# Mutating a helical minibinder against a Sphingomonas acetyltransferase

The starting design is a 68-residue minibinder that lays two helices against a helical patch of a GNAT family N-acetyltransferase from Sphingomonas.

Target sequence: MSSEALVDRALDASAINVICNHPSVLPGVGLGADRVDVSALIADPRNIALLGEHGGALFHRTGPGVYAAHDFFLPEGRGQWALRASREMLARMFGEFRARLIWAETPVENRACRMFNRWLGFKSEGVSRHAAYPGAEPADYETFVLEYYQCR

Starting design: MEKDKKELDELEKEADEAHEKLSKMLKEEAEKFKKAKNEEEQAKIFKKIAELYEIREELFGEFQKELQ

Structure prediction before any mutation:
Amino acid sequence: MSSEALVDRALDASAINVICNHPSVLPGVGLGADRVDVSALIADPRNIALLGEHGGALFHRTGPGVYAAHDFFLPEGRGQWALRASREMLARMFGEFRARLIWAETPVENRACRMFNRWLGFKSEGVSRHAAYPGAEPADYETFVLEYYQCR
Amino acid sequence: MEKDKKELDELEKEADEAHEKLSKMLKEEAEKFKKAKNEEEQAKIFKKIAELYEIREELFGEFQKELQ
Repeated sequence: MSSEALVDRALDASAINVICNHPSVLPGVGLGADRVDVSALIADPRNIALLGEHGGALFHRTGPGVYAAHDFFLPEGRGQWALRASREMLARMFGEFRARLIWAETPVENRACRMFNRWLGFKSEGVSRHAAYPGAEPADYETFVLEYYQCR
Repeated sequence: MEKDKKELDELEKEADEAHEKLSKMLKEEAEKFKKAKNEEEQAKIFKKIAELYEIREELFGEFQKELQ
């Protein structure tokens, strides 16, 4: 039985921008901004966007083999589908795209996202207080790290 | 409708404990798979692993609903 992929690489920002600007998604991915536009990020071939039926993630390359992950899941995809899709995305990043380390930051108040990261195997590197962007109010962010694994 | 901080802290602890237990069970089955003597034994272990993954996904979904 062949498995069917839940996500594929997206090379065009339009569908991702629609999802990221959805009222139920934007507060998380936009970090206070009124809207987002990921076109420039996706146009950079060093960055990897993976997208499926109910959302996906953008992996922003921050160094050789190092990516910052930003997920964007519609409400209907946030349970079992998101976990399954995220495991597939991480496997592709570490395999096909040769990632060595993926990291993410989340506000400490976002309990669901913190749980999601832990269940995906990310490890907490601690909490720091900073503004998400110039002019934003400072908040506490937890940093999660996942390194290349061989036994998961 | 809204859960207070203490209730959310308890849910997070429950979720972490469930994840740890399932991860331990999966690790134990993976060790059994490495030591399996034949294909019939391997198939039984693989089926158990698949069942544990399904349980993990279902529990994740339930905890996510409670925390969102």

On the binder's first helix, Asp9, Glu12 and Asp16 form salt bridges with a cluster of target arginines: Arg111, Arg114 and Arg118. On its second, Phe60, Phe63 and Leu67 cover a hydrophobic surface around the target's Met115 and Trp119. Throughout, residues numbered 78 or higher belong to the target, and the rest to the binder.

All structures and binding changes are computed rather than measured, and reflect how a model rates each predicted interface. Each candidate is made from, and compared with, the best design so far, called the baseline.

## Candidate 1

Q: What do p.Leu8Arg and p.Glu57Ala do together?

A: They are expected to reduce affinity. Arg8 lies against Arg111 as leucine does, but brings like charges together. Ala57 keeps contact with Gln80 and loses the salt bridge to Arg84, which pairs with Glu54 instead. Gln64 also loses its hydrogen bond to the Ala112 backbone. Either mutation could be responsible.

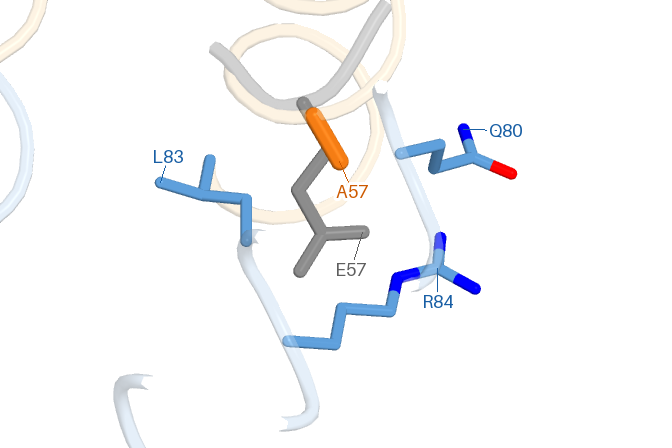
Close-up of p.Glu57Ala, with the old side chain gray, the new one orange, and target residues Gln80, Leu83 and Arg84 blue. Throughout, dashed lines are the polar contacts of just the one model drawn; only those that persist from model to model count as bonds in the text.

## Candidate 2

Q: How does p.Ala15His fare?

A: It scores far below the baseline. Ala15 rests its methyl group on Met115, and with histidine the model cannot place the binder reliably. The space is probably too tight for a bulky, polar ring.

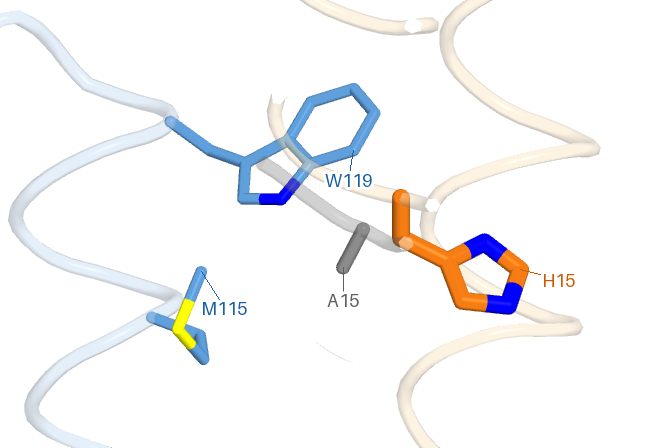
The p.Ala15His mutation beside target Met115 and Trp119.

## Candidate 3

Q: What follows from p.Glu58Lys with p.Phe60Asn?

A: The pair underperforms in silico. Position 58 only grazes Gln80 with either side chain. Phe60 spans Gly79, Leu83, Met115, Phe116 and Trp119, whereas the smaller, polar asparagine reaches only Leu83 and Trp119. Lost packing is the likelier cause, though this candidate does not isolate it.

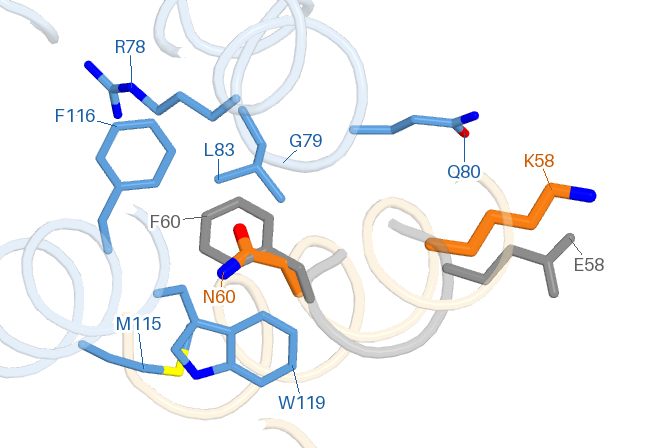
The p.Phe60Asn and p.Glu58Lys mutations with target Gln80, Leu83, Met115, Phe116 and Trp119.

## Candidate 4

Q: How do p.Phe60Ile and p.Leu67Lys affect the design?

A: They are expected to reduce affinity sharply, and no dependable binding arrangement emerges. Isoleucine replaces a broad ring with a branched chain, while lysine puts a positive charge where Leu67 meets Arg111, Ala112 and Met115. Both plausibly disturb the hydrophobic face.

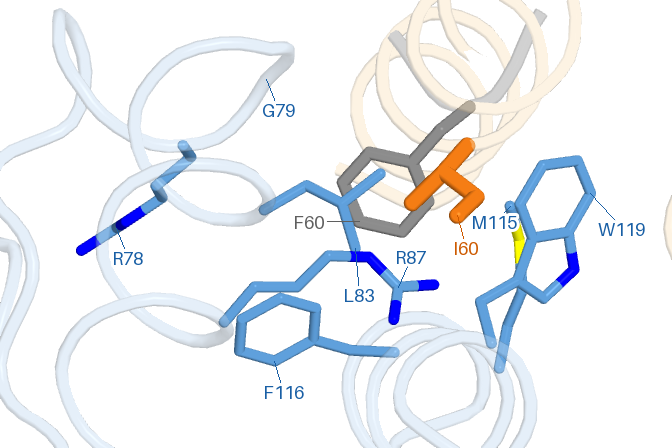
The p.Phe60Ile mutation, overlaid on the baseline pose, near target Leu83, Met115, Phe116 and Trp119.

## Candidate 5

Q: What does the charge reversal p.Lys5Glu do?

A: It scores about level with the baseline and is not kept. A lysine close to the like-charged Arg111 gives way to a salt bridge, and Glu57 gains another with Arg87. These favorable-looking contacts do not explain the unchanged result.

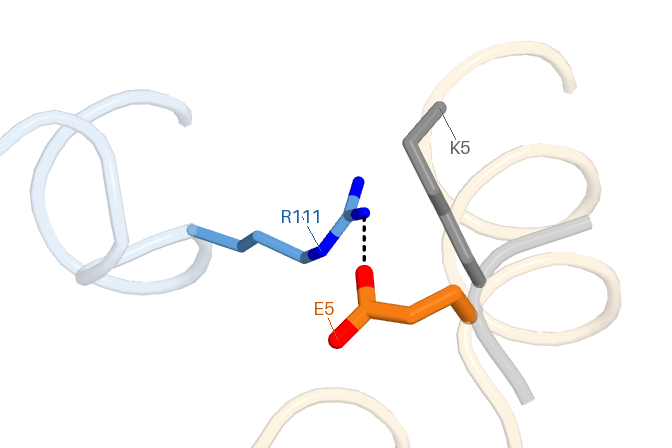
The p.Lys5Glu mutation beside target Arg111.

## Candidate 6

Q: What happens with p.Ala15Leu and p.Leu67Phe?

A: The candidate underperforms badly in silico, leaving the binder's placement uncertain. Both original residues touch Met115, and both replacements are larger. Crowding would fit the histidine result at position 15, but the phenylalanine may also contribute.

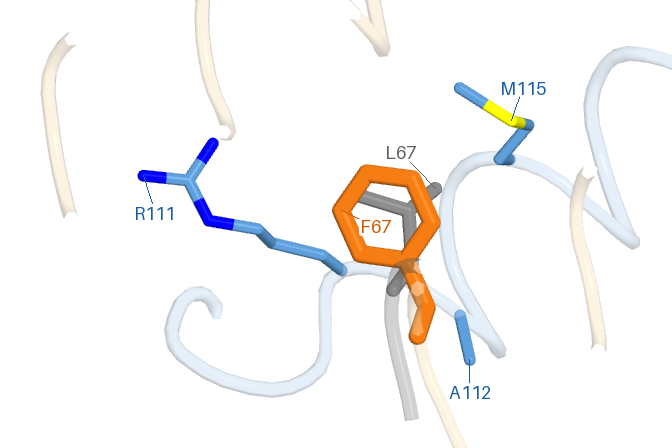
The p.Leu67Phe mutation with target Arg111, Ala112 and Met115.

## Candidate 7

Q: How does p.Glu57Trp compare with the baseline?

A: It scores below it. Tryptophan lies against Leu83 and Arg84 but gives up the Gln80 contact and the Arg84 salt bridge. As with alanine here, the result is consistent with a preference for negative charge beside the arginine.

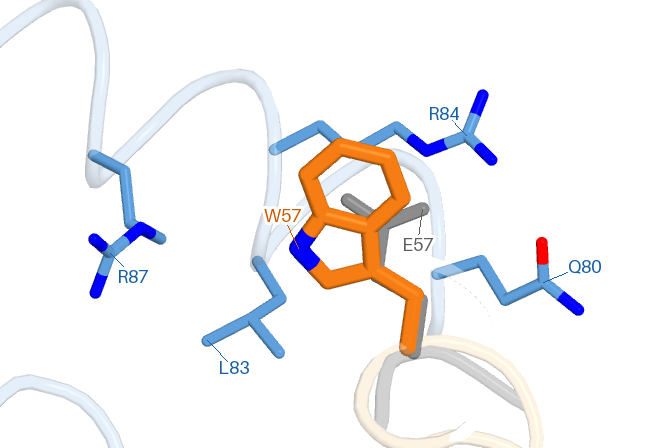
The p.Glu57Trp mutation among target Gln80, Leu83, Arg84 and Arg87.

## Candidate 8

Q: What comes of p.Glu12Asn with p.His19Tyr?

A: Together they are expected to reduce affinity greatly, and the model finds no convincing complex. Neutral asparagine cannot reproduce the salt bridges from Glu12 to Arg111 and Arg114, and tyrosine adds bulk where His19 meets Trp119. Their effects cannot be separated.

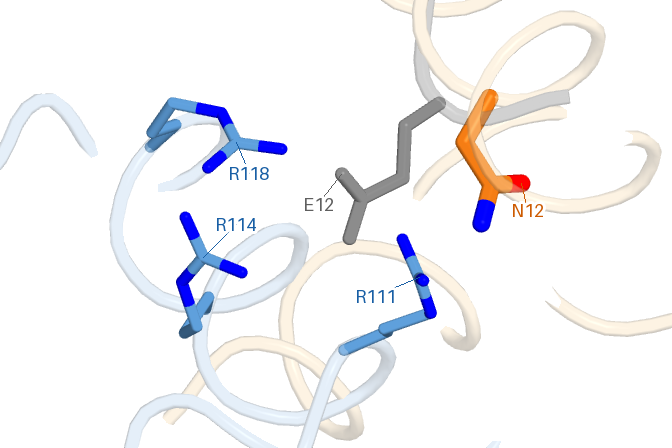
The p.Glu12Asn mutation, overlaid on the baseline pose, with target Arg111, Arg114 and Arg118.

## Candidate 9

Q: What does p.Phe60Leu do alone?

A: It scores far below the baseline, with no trustworthy placement on the target. Leucine is still hydrophobic, so the surface between Leu83, Met115, Phe116 and Trp119 seems to need the size or flat shape of the aromatic ring.

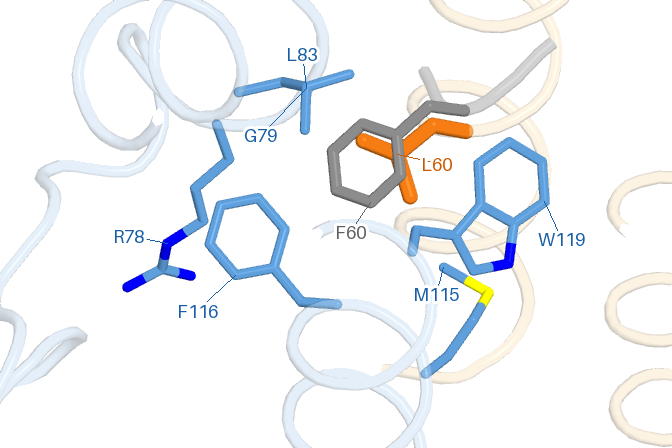
The p.Phe60Leu mutation among target Leu83, Met115, Phe116 and Trp119.

## Candidate 10

Q: How does the design respond to p.Gln64Met?

A: Predicted affinity is essentially unchanged, so the starting design remains the baseline. Methionine loses the hydrogen bond to the Ala112 backbone, keeps touching that residue and adds contact with Met115. The extra packing may offset the lost bond.

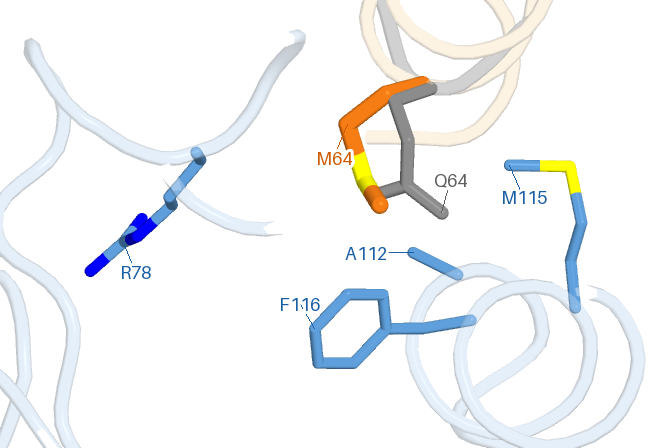
The p.Gln64Met mutation near target Arg78, Ala112, Met115 and Phe116.

## Candidate 11

Q: What is the effect of p.His19Asn?

A: It is expected to enhance affinity and joins the baseline. Asparagine, like histidine, sits against Trp119. Elsewhere, Glu57 gains a salt bridge with Arg87, and the binder's Arg56 is no longer close to that arginine. The smaller side chain may let the helices settle better, but the new bridge alone is a weak explanation, since it also appears in candidate 5.

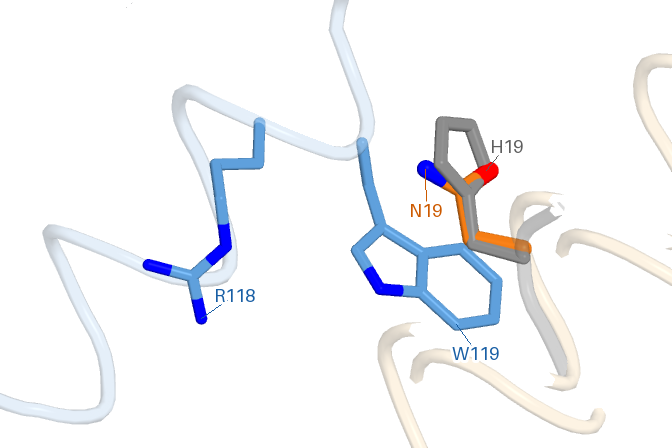
The p.His19Asn mutation beside target Arg118 and Trp119.

## Candidate 12

Q: How do p.Glu12Lys and p.Gly61Ile fare?

A: They underperform severely in silico, and the bound geometry is unresolved. Lysine puts a positive charge where Glu12 pairs with Arg111, while isoleucine adds bulk where glycine just brushes Gly79 and Gln80. Repulsion, crowding or both could be at work.

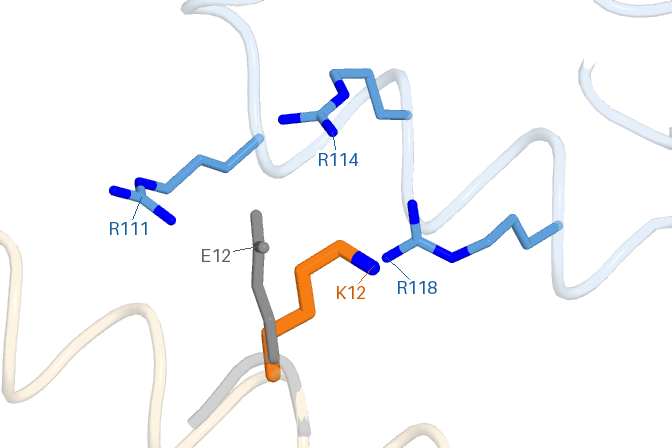
The p.Glu12Lys mutation, overlaid on the baseline pose, with target Arg111, Arg114 and Arg118.

## Candidate 13

Q: What does p.Tyr53Glu change?

A: It scores above the baseline and is carried forward. Tyrosine simply leans on Arg87, whereas glutamate forms a salt bridge with it. Charge pairing probably accounts for the gain, even though Arg56 is again near Arg87.

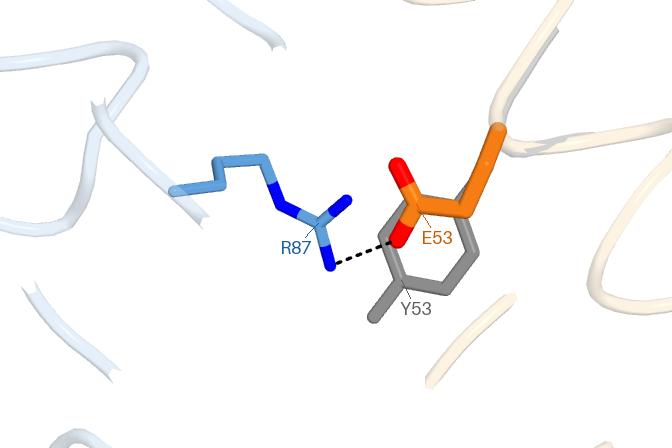
The p.Tyr53Glu mutation beside target Arg87.

## Candidate 14

Q: What results from p.Glu53Ile with p.Gln64Glu?

A: This combination is expected to reduce affinity. Isoleucine loses the salt bridge and hardly reaches Arg87. Gln64 touches Gly79, Ala112 and Met115 in this baseline, and glutamate retains only Met115. Either loss could matter.

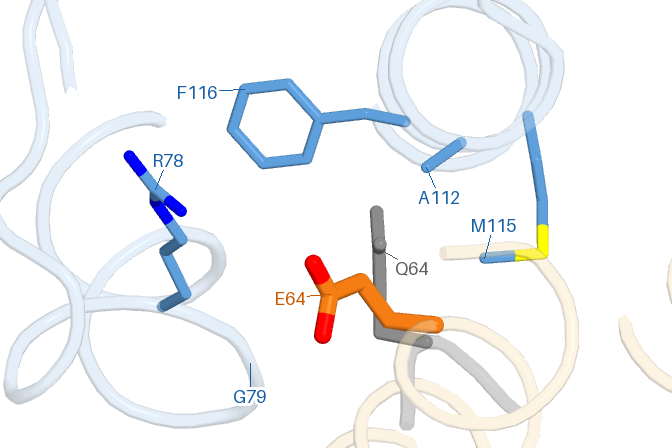
The p.Gln64Glu mutation near target Gly79, Ala112 and Met115.

## Candidate 15

Q: Where does p.Glu54Gln leave the design?

A: It roughly ties with the baseline in silico and is not adopted. Glutamate only skims Gln80, and glutamine makes similarly faint contact with Gln80 and Arg84, suggesting a peripheral position.

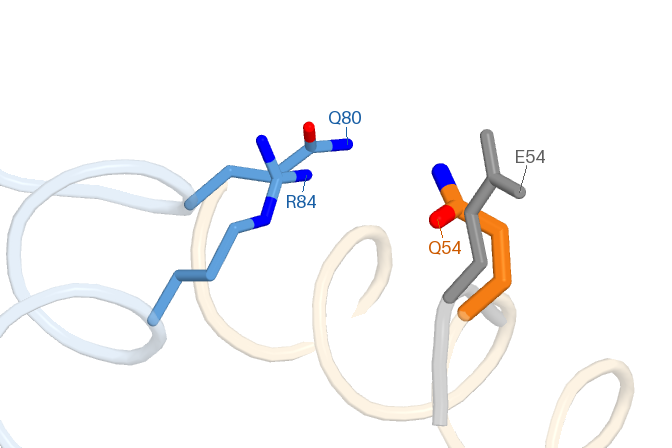
The p.Glu54Gln mutation with target Gln80 and Arg84.

## Candidate 16

Q: How does p.Glu53Asp compare?

A: It scores about the same, so Glu53 stays. Aspartate preserves the salt bridge to Arg87, and Asn19 gains a hydrogen bond to the Arg118 backbone. Charge appears to matter more than length at position 53.

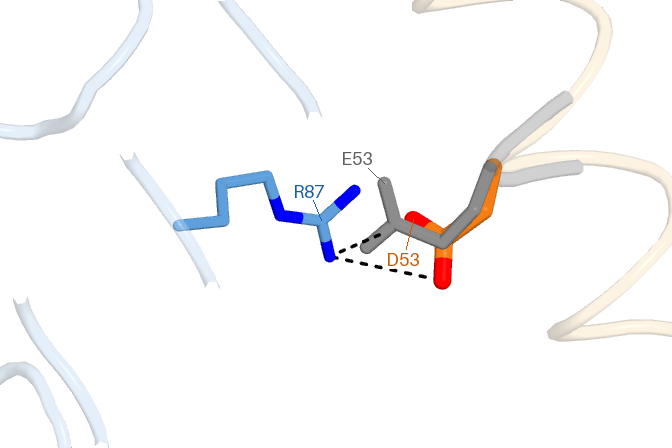
The p.Glu53Asp mutation beside target Arg87.

## Candidate 17

Q: What do p.Arg56His and p.Glu58Lys do together?

A: They outperform the baseline in silico, and both are kept. His56 still rests on Trp119 and, although it loses arginine's hydrogen bond to that residue's backbone, it replaces the like-charge encounter with Arg87 with a hydrogen bond. Lys58 makes fuller contact with Gln80.

Elsewhere, Asn19 bonds to the Arg118 backbone, Asp16 stops packing against Arg118, and Gln64 shifts from Ala112 and Met115 to Arg78. Relief of repulsion is a plausible reason, but neither mutation is tested alone.

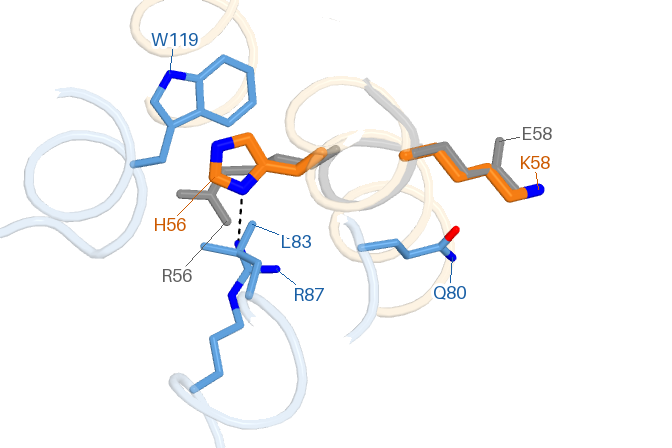
The p.Arg56His and p.Glu58Lys mutations with target Gln80, Leu83, Arg87 and Trp119.

## Candidate 18

Q: What does p.Phe60Asn do by itself on this baseline?

A: It is expected to reduce affinity and is dropped. Contacts with Gly79, Met115 and Phe116 vanish, as in candidate 3. Gln64 leaves Arg78 for Met115 and Ala112, regaining its backbone hydrogen bond, while Glu12 loses its bridge to Arg114. The result again points to a need for the ring, though the contacts do not explain why leucine costs more than asparagine.

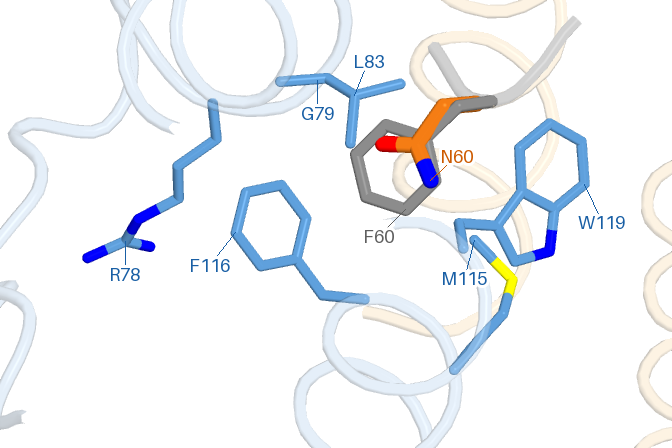
The p.Phe60Asn mutation among target Gly79, Leu83, Met115, Phe116 and Trp119.

## The resulting design

The best design is candidate 17, which carries p.His19Asn, p.Tyr53Glu, p.Arg56His and p.Glu58Lys. It scores far above the starting design, and its interface is predicted with confidence.

Final sequence: MEKDKKELDELEKEADEANEKLSKMLKEEAEKFKKAKNEEEQAKIFKKIAELEEIHEKLFGEFQKELQ

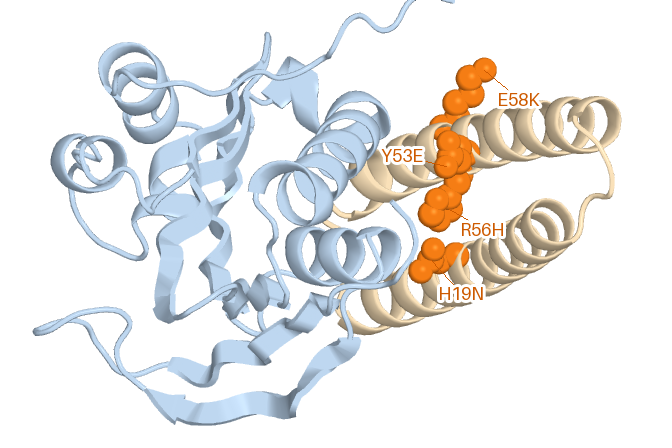
The whole final complex, with the target pale blue, the binder pale orange, and side chains that differ from the start as orange spheres.

## What this target wants from a binder

The predictions favor a closely fitted hydrophobic center. Phenylalanine at binder position 60 has the clearest support, with Phe63, Leu67 and a small Ala15 covering the target's Met115. Ala18, Leu59 and Phe63 help surround Trp119, where asparagine is preferred to histidine at position 19.

Around this center, they favor acidic side chains facing the target's arginines: Asp9, Glu12 and Asp16 toward Arg111, Arg114 and Arg118, and Glu57 plus either acid at position 53 toward Arg84 and Arg87. In the final model, Glu57 holds the salt bridge to Arg87 while Glu53 rests against that arginine. His56 and Lys58 are favored as a pair, and positions 5, 54 and 64 tolerate the single mutations tried.

The predictions argue against replacing Phe60, even with leucine, and against trading Glu57 for a large aromatic residue or enlarging Ala15. With less certainty, because the evidence comes from paired mutations, they also disfavor replacing Leu67, removing the acids at positions 12 and 53, and adding positive charge near the target's Arg111.